The target is bacterial L-dopachrome isomerase.

Target sequence: MPFIKVQTNQKVKKEEELLKKLSAEMAEQLGKPESYIMTALEAELKMTFGGSTEKTAFIEVKSIGLKQSMTEELSQFICEFMEKELEIEQDRIYIEFADAPGAMWGWDGGTF

Starting antibody Fv, numbered sequentially along each chain: VH: EVTLKESGPALVKPTQTLTLTCTFSGFSLTTAGYIVGWIRQPPGKALEWLANIEWTGNKSYNPSLKNRLTISKDTSKNQVVLTMTNMDPVDTATYYCARNYIFGLDVWGQGTMVTVSS VL: DIQMTQSPSSLSASVGDRVTITCLASEDTNAELAWYQQKPGKAPKLLIYANHRLQSGVPSRFSGSGSGTDYTLTISSLQPEDFATYYCQQYLLNPWTFGGGTKVEIK

Backbone model:
């Protein structure tokens, strides 16, 4: 039940295409059906990183059962994806990974 | 309302390729969230998941069988097709297709028995 | 792969009994777990998904509980139509895996 949110100061010309590509590729990386994945984008934000307004992004990855052992490979994948798709240098990307128990994840009027 | 039905040969010889078709009604694999999967059950034994295909076209396979399985869909016909190569007598089982909507396999076909023997 | 171990493999019970079936996962499944009922010669039927959520049309005598690696299906008052084999299944990670089954018999 993953949620991936991208916040960036960059303009994204084909936002829906970016989100669909991220959705499909993250499904493979997480080992979950794409049908369980939600992606979101907030573009053209006022952001700084290290006091600079140069290209930057903050990504949130939230999921039921997100293990700490998965995060290094996910970080590598996401940073490469953002560099390729949005030309953001990898050292200007922060990612927050959050694991949630099923009881803390709501869907269809209930939890897991 | 929602139904799935498996069709294909009842008898297959060792080394042959099995092709199974799941024909369904009451939902479409163009509707967001739907997945159709294949599960098999050898006589008197537990269920084994084989493959999924999603409304997005994404596919996933049981890694132990990945080299032998191919799944595809024809959304205009409401069909999902599973192909399994190099059949062996240990592959004798009832083969089910089933629908997943978000969580759980909520509707199953009746199953089709496939016997692999000379 | 996440392995699912059910216990007991079979049990005998009388109508009206409380029955519990356990499912032990090799890794935390985070409640992404379903229970199925299968009668001889029939396809499995979904009873419970997300560990504790009852599928539409399933009698309230069925309930799921547990967390982490340990999960339980409970039948509060066994009925004649409940004699069947029960399977747990995890859907946290591919490959999706099933338990070995628990056969519930009369007596």
């Amino acid at each position: 039940m993953p949620f991936i949110k991208v916040q960036t100061n960059q303009k994204v010309k084909k936002e829906e295409e970016l989100l669909k590509k991220l959705s499909a590729e993250m499904a493979e990386q997480l080992g979950k059906p794409e049908s369980y994945i939600m992606t979101a984008l907030e573009a053209e934000l006022k952001m700084t990183f290290g006091g600079s307004t140069e290209k930057t992004a903050f990504i949130e990855v939230k999921s039921i059962g997100l293990k700490q052992s998965m995060t290094e490979e996910l970080s590598q994948f996401i940073c490469e994806f953002m560099e390729k798709e949005l030309e953001i240098e990898q050292d200007r990307i922060y990612i927050e990974f959050a694991d949630a128990p099923g009881a803390m994840w709501g869907w269809d009027g209930g939890t897991f | 309302e929602v139904t799935l039905k498996e069709s294909g040969p009842a008898l297959v010889k060792p080394t042959q390729t099995l092709t199974l078709t799941c024909t369904f009604s009451g939902f479409s694999l163009t509707t967001a969230g739907y997945i159709v999967g294949w599960i098999r059950q050898p006589p008197g034994k537990a269920l084994e998941w084989l493959a999924n295909i999603e409304w997005t076209g994404n596919k996933s396979y049981n890694p132990s069988l990945k080299n032998r399985l191919t799944i595809s869909k024809d959304t205009s016909k409401n069909q999902v097709v599973l192909t399994m190569t190099n059949m062996d007598p240990v592959d004798t089982a009832t083969y089910y297709c089933a629908r997943n909507y978000i969580f759980g396999l909520d509707v199953w076909g009746q199953g089709t028995m496939v016997t692999v023997s000379s | 792969d996440i392995q699912m171990t059910q216990s007991p493999s079979s049990l005998s019970a009388s109508v009206g009994d409380r029955v519990t079936i356990t499912c032990l996962a090799s890794e935390d499944t985070n409640a992404e777990l379903a229970w199925y009922q299968q009668k001889p010669g029939k396809a499995p039927k979904l009873l419970i998904y997300a560990n504790h959520r009852l599928q539409s049309g399933v009698p309230s005598r069925f309930s799921g509980s547990g967390s982490g690696t340990d999960y339980t299906l409970t039948i509060s008052s066994l009925q004649p139509e409940d004699f069947a084999t029960y399977y747990c299944q995890q859907y946290l990670l591919n490959p999706w895996t099933f338990g070995g089954g628990t056969k519930v018999e009369i007596k």

All structures and binding outcomes here are computed predictions, not measurements.

## Round 1

Problem: Heavy-chain I102 touches target W107 and hydrogen-bonds through its backbone to target Y36. Light-chain R53 lies against target W107, forms a salt bridge with D108 and bonds to both residues' backbones. Does heavy-chain I102V + light-chain R53S reduce predicted binding?

Solution: Yes, it does, so the start remains the current lead. The variant cannot be placed reliably on the target. Losing arginine's reach and charge is a plausible cause, but neither swap is tested alone.

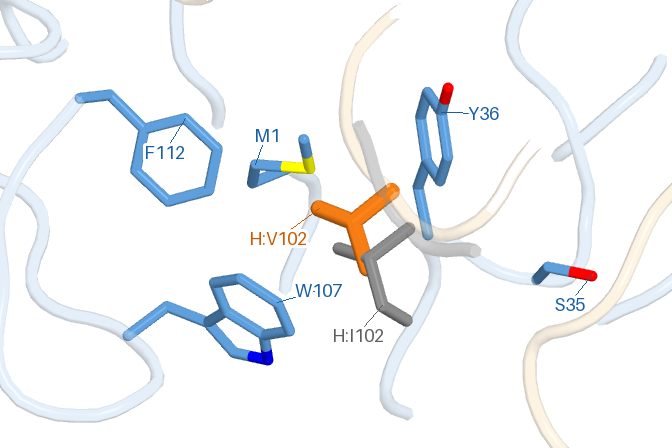
Heavy-chain I102V near target Y36 and W107, with the old side chain gray, the new one orange and target residues blue. Only one of the repeated predictions is pictured each time, with dashes for its possible hydrogen bonds; the description keeps to bonds found in a majority of the models.

## Round 2

Problem: Light-chain N30 rests against target I64 and G65. What happens to affinity with N30G?

Solution: Predicted affinity rises, and the swap is kept. G30 makes a backbone-to-backbone hydrogen bond with target G102, while light-chain D28 and E32 gain bonds to target K67 and M1, respectively. Glycine's flexibility probably lets the loop settle into a better fit.

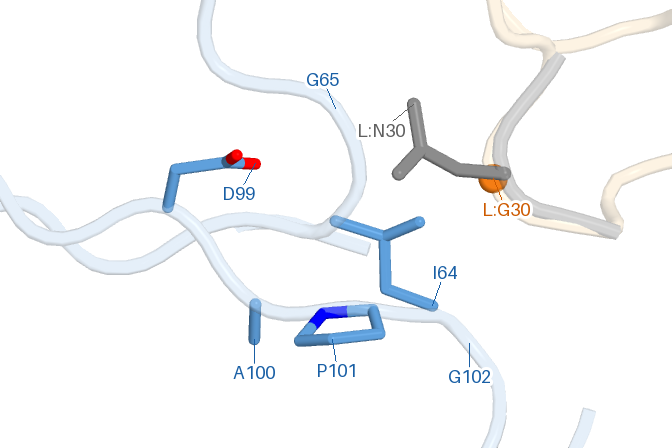
Light-chain N30G near target I64, G65 and G102.

## Round 3

Problem: Light-chain E32 touches target M1 and I64, bonds to M1's backbone and forms a salt bridge with target K32. Would E32W improve on the current lead?

Solution: No, it is a predicted setback. Tryptophan contacts target M1, Y36, I64 and F112 but loses glutamate's polar links. Nearby bonds to target Y36 and G102 also disappear, suggesting that the large ring displaces its neighbours.

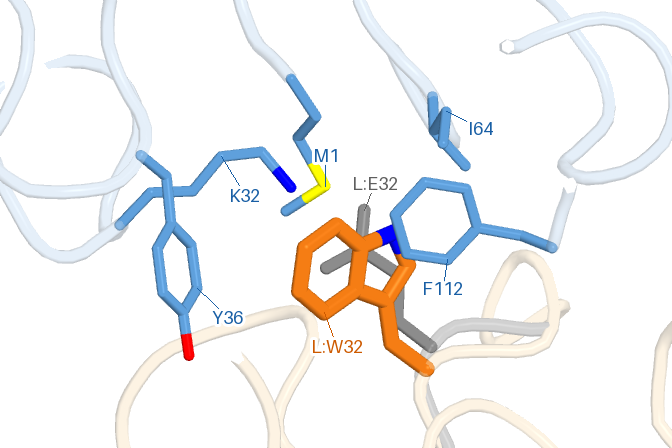
Light-chain E32W among target M1, K32, Y36, I64 and F112.

## Round 4

Problem: Light-chain N94 shares a backbone hydrogen bond with target G31. Suppose N94L were present: would the antibody become a poorer binder?

Solution: No, it is predicted to be a better one and becomes the current lead. Leucine keeps the bond and nestles against target G31, K32 and P33, probably helping by burying nonpolar surface.

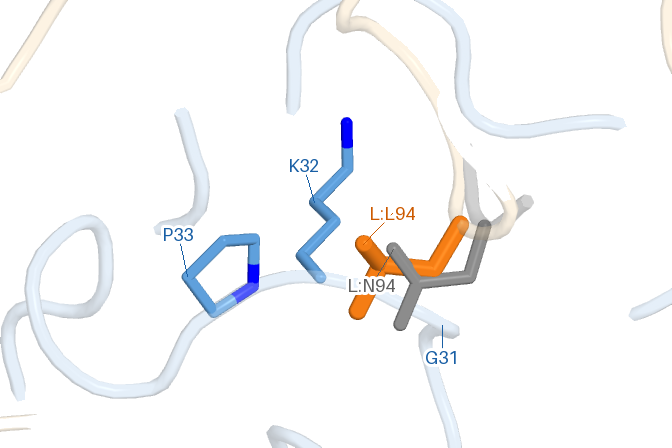
Light-chain N94L beside target G31, K32 and P33.

## Round 5

Problem: Light-chain L33 makes no lasting contact with the target. Is L33V predicted to be an improvement?

Solution: No, it is roughly equal, and L33 stays. Valine also makes no consistent contact, which may be why this conservative swap matters little.

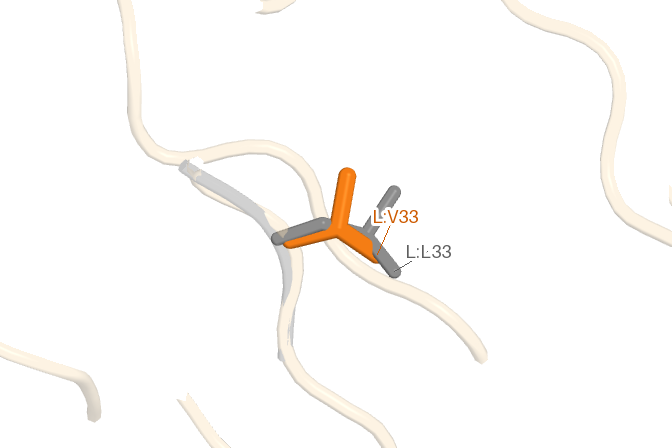
Light-chain L33V, with no target residue close enough to show.

## Round 6

Problem: Light-chain R53 engages target W107 and D108 through packing, hydrogen bonds and a salt bridge. Does R53E reduce binding?

Solution: Yes, modelled binding weakens, so R53 stays. Glutamate only grazes target T111, and light-chain A31 and H52 lose their respective contacts with target F112 and T111. A shorter, negative side chain probably suits the acidic target D108 poorly.

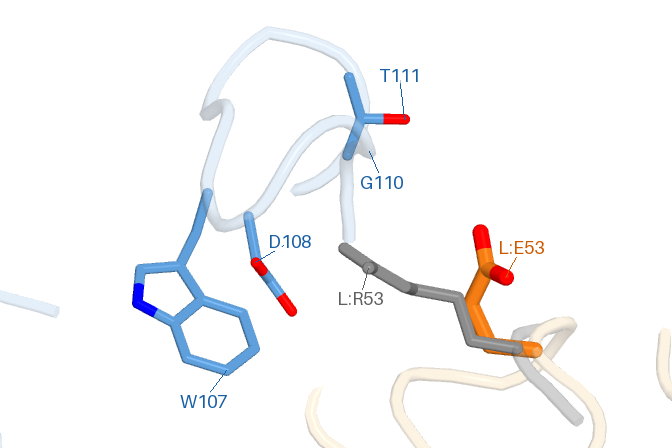
Light-chain R53E near target W107, D108 and T111.

## Round 7

Problem: Heavy-chain N58 touches target E34. Light-chain E32 contacts target M1, I64 and F112 and pairs with the charge of target K32. How does affinity respond to heavy-chain N58T + light-chain E32L?

Solution: Computed affinity rises, and both swaps carry forward. T58 adds a hydrogen bond to target E34, while L32 keeps the packing without glutamate's polar links. Elsewhere, light-chain Y91 replaces heavy-chain N100 in bonding to target Y36. Leucine may suit this largely nonpolar patch, though either swap could account for the gain.

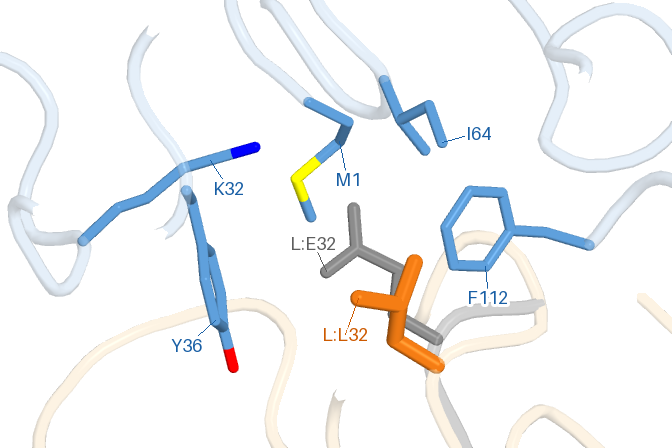
Light-chain E32L among target M1, K32, I64 and F112.

## Round 8

Problem: Heavy-chain T58 hydrogen-bonds to target E34, and light-chain W96 leans on target P33. Would heavy-chain T58H + light-chain W96I make a better lead?

Solution: No, the predicted setback is large. H58 still touches target E34 but bonds to target E28 instead, and I96 makes no stable target contact. Losing an aromatic ring against proline may be costly, although the two effects cannot be separated.

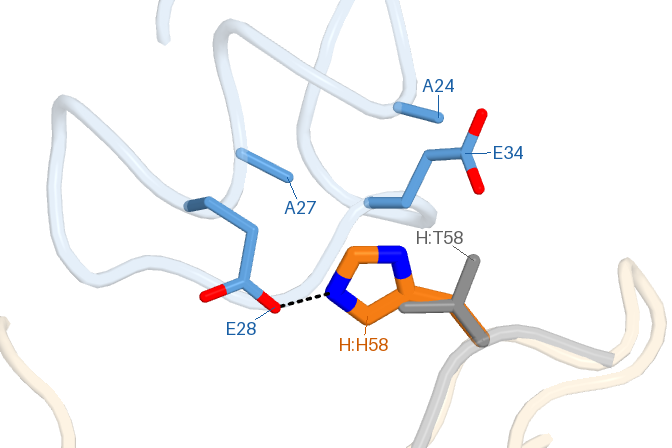
Heavy-chain T58H near target E28 and E34.

## Round 9

Problem: Light-chain L93 lies against target K32. With L93Y in place, would the antibody bind more poorly?

Solution: No, it is expected to bind about as well, and L93 stays. Tyrosine keeps that contact, reaches target M70 and bonds to the backbone of target G65. These additions bring no clear benefit, for reasons the contacts do not reveal.

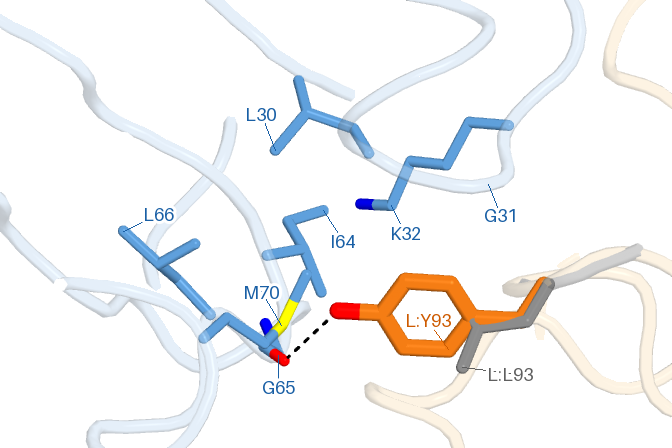
Light-chain L93Y near target K32, G65 and M70.

## Round 10

Problem: Heavy-chain I35 touches target P33 and S35, while heavy-chain T58 bonds to target E34. Is I35W + T58H predicted to beat the current lead?

Solution: No, it is a step backward. W35 adds contact with target Y36, and H58 again shifts its bond to target E28. Histidine appears in both this pair and that of round 8, making it a suspect, but tryptophan's bulk could also contribute.

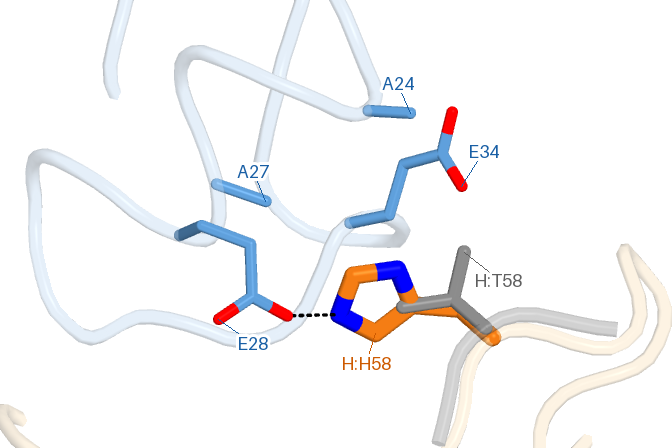
Heavy-chain T58H beside target A24, A27, E28 and E34.

## Round 11

Problem: Light-chain L32 sits against target M1, I64 and F112. Light-chain R53 engages target W107, D108, G110 and T111. Does L32F + R53K weaken binding?

Solution: Yes, predicted binding drops, and neither swap is kept. F32 touches the same residues as leucine, whereas K53 merely brushes target G110 and T111. Positive charge alone seems unable to replace arginine's flat, hydrogen-bonding tip, though phenylalanine may share the blame.

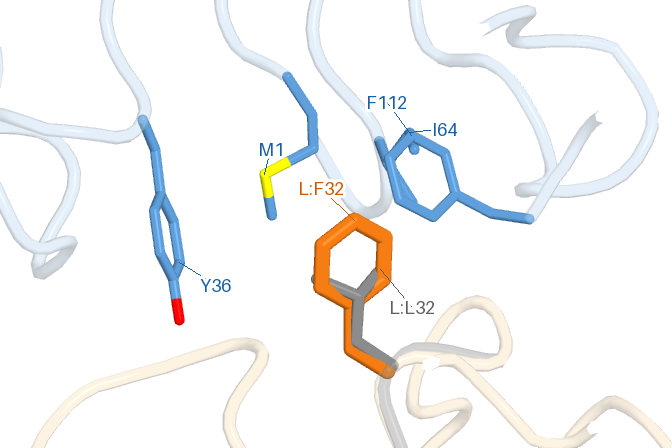
Light-chain L32F among target M1, Y36, I64 and F112.

## Round 12

Problem: Light-chain L32 contacts target M1, I64 and F112, and light-chain framework residue Y49 skims target W107. What does L32F + Y49A do to affinity?

Solution: Modelled affinity falls, so the current lead stands. F32 retains leucine's partners, A49 has no lasting target contact, and light-chain R53 loses touch with target G110. Tyrosine may help position that arginine, or phenylalanine may fit less well.

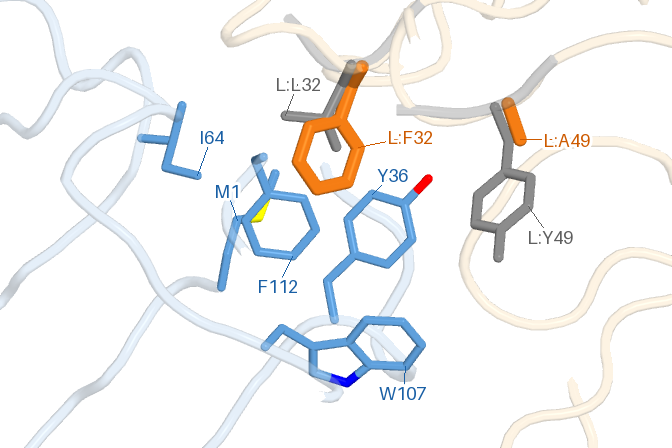
Light-chain L32F + Y49A near target M1, I64, W107 and F112.

## Round 13

Problem: Light-chain L93 rests on target K32. Would switching to L93I improve the current lead?

Solution: No, the prediction is a lateral move, and L93 stays. Isoleucine makes the same contact, as its similar size and chemistry would suggest.

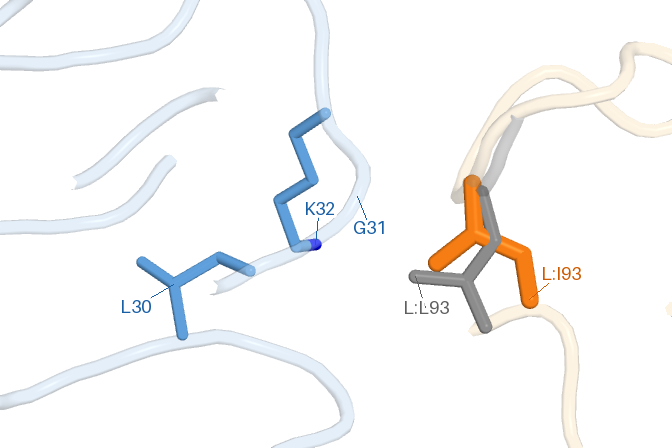
Light-chain L93I beside target L30, G31 and K32.

## Round 14

Problem: Light-chain A31 lightly touches target F112, and light-chain Y91 bonds through its backbone to target Y36. Suppose A31G + Y91Q were present: would the binder be poorer?

Solution: No, it is predicted to be better, and both swaps are kept. G31 still grazes target F112, while Q91 adds a side-chain hydrogen bond to target Y36. That bond may outweigh some packing lost elsewhere at target S35, I64 and G110, but glycine's flexibility could also help.

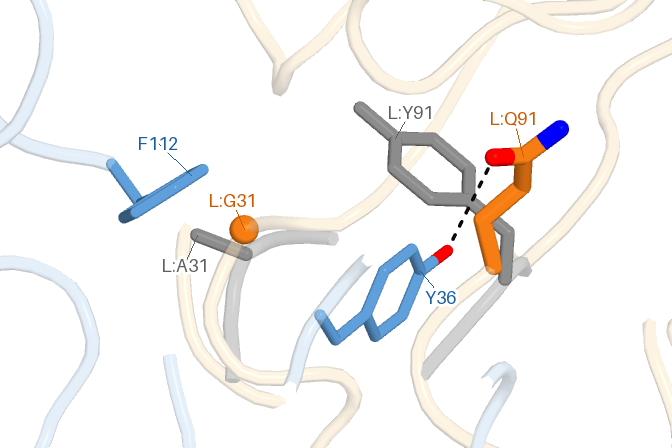
Light-chain A31G + Y91Q near target Y36 and F112.

## Round 15

Problem: Heavy-chain I102 touches target W107, and light-chain L93 touches target K32. Is heavy-chain I102Y + light-chain L93V a predicted improvement?

Solution: No, it is about level, and neither swap carries forward. Y102 adds contact with target S35, while V93 only skims target L30, G31 and K32. Light-chain R53 regains contacts with target G110 and T111. Gains and losses may cancel, or both swaps may be neutral.

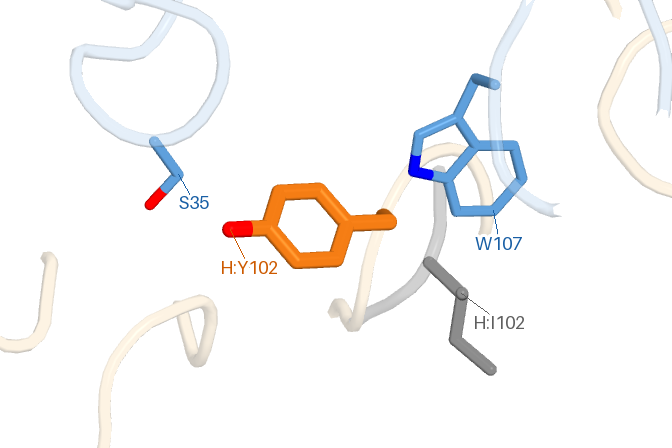
Heavy-chain I102Y near target S35 and W107.

## What the predictions favor

The best design overall carries heavy-chain N58T and light-chain N30G + A31G + E32L + Y91Q + N94L. It is predicted to bind far better than the start, with a confidently modelled interface.

Final sequence: VH: EVTLKESGPALVKPTQTLTLTCTFSGFSLTTAGYIVGWIRQPPGKALEWLANIEWTGTKSYNPSLKNRLTISKDTSKNQVVLTMTNMDPVDTATYYCARNYIFGLDVWGQGTMVTVSS VL: DIQMTQSPSSLSASVGDRVTITCLASEDTGGLLAWYQQKPGKAPKLLIYANHRLQSGVPSRFSGSGSGTDYTLTISSLQPEDFATYYCQQQLLLPWTFGGGTKVEIK

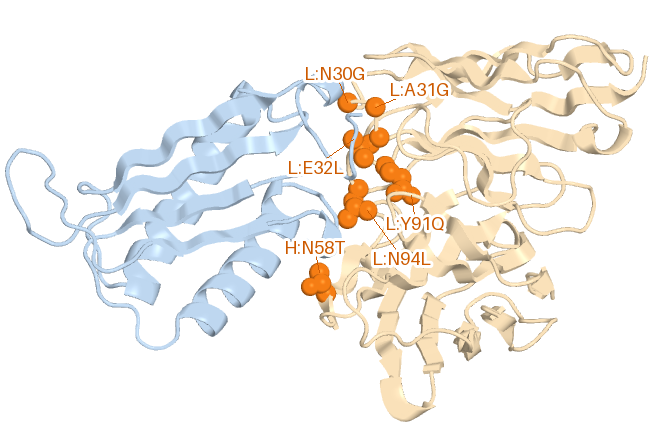
The final complex, with the target pale blue, the binder pale orange and side chains that differ from the start as orange spheres.

The predictions favor arginine at light-chain 53, facing target W107 and D108. Around it, heavy-chain I102 and F103 and light-chain Y49 cover target W107 with nonpolar and aromatic side chains. Leucine is favored at light-chain 94, where it joins light-chain W96 against target P33. It also appears to suit light-chain 32, against target M1 and F112. Glycine is favored at light-chain 30, and possibly 31.

Polar partners complete the modelled interface. Heavy-chain E54, T56 and T58 hydrogen-bond around target E34 and S35, light-chain Q91 bonds to target Y36, and light-chain E27 pairs with target K67. The support for the binder's T58, G31, L32 and Q91 comes only from paired swaps.

The predictions argue most directly against glutamate at light-chain 53 and tryptophan at light-chain 32. Paired swaps also caution against other replacements of light-chain R53, phenylalanine at light-chain 32, histidine at heavy-chain 58, and removing the rings of light-chain Y49 or W96. Light-chain 93 tolerates several side chains with no clear gain, so extra contacts alone do not ensure better predicted binding.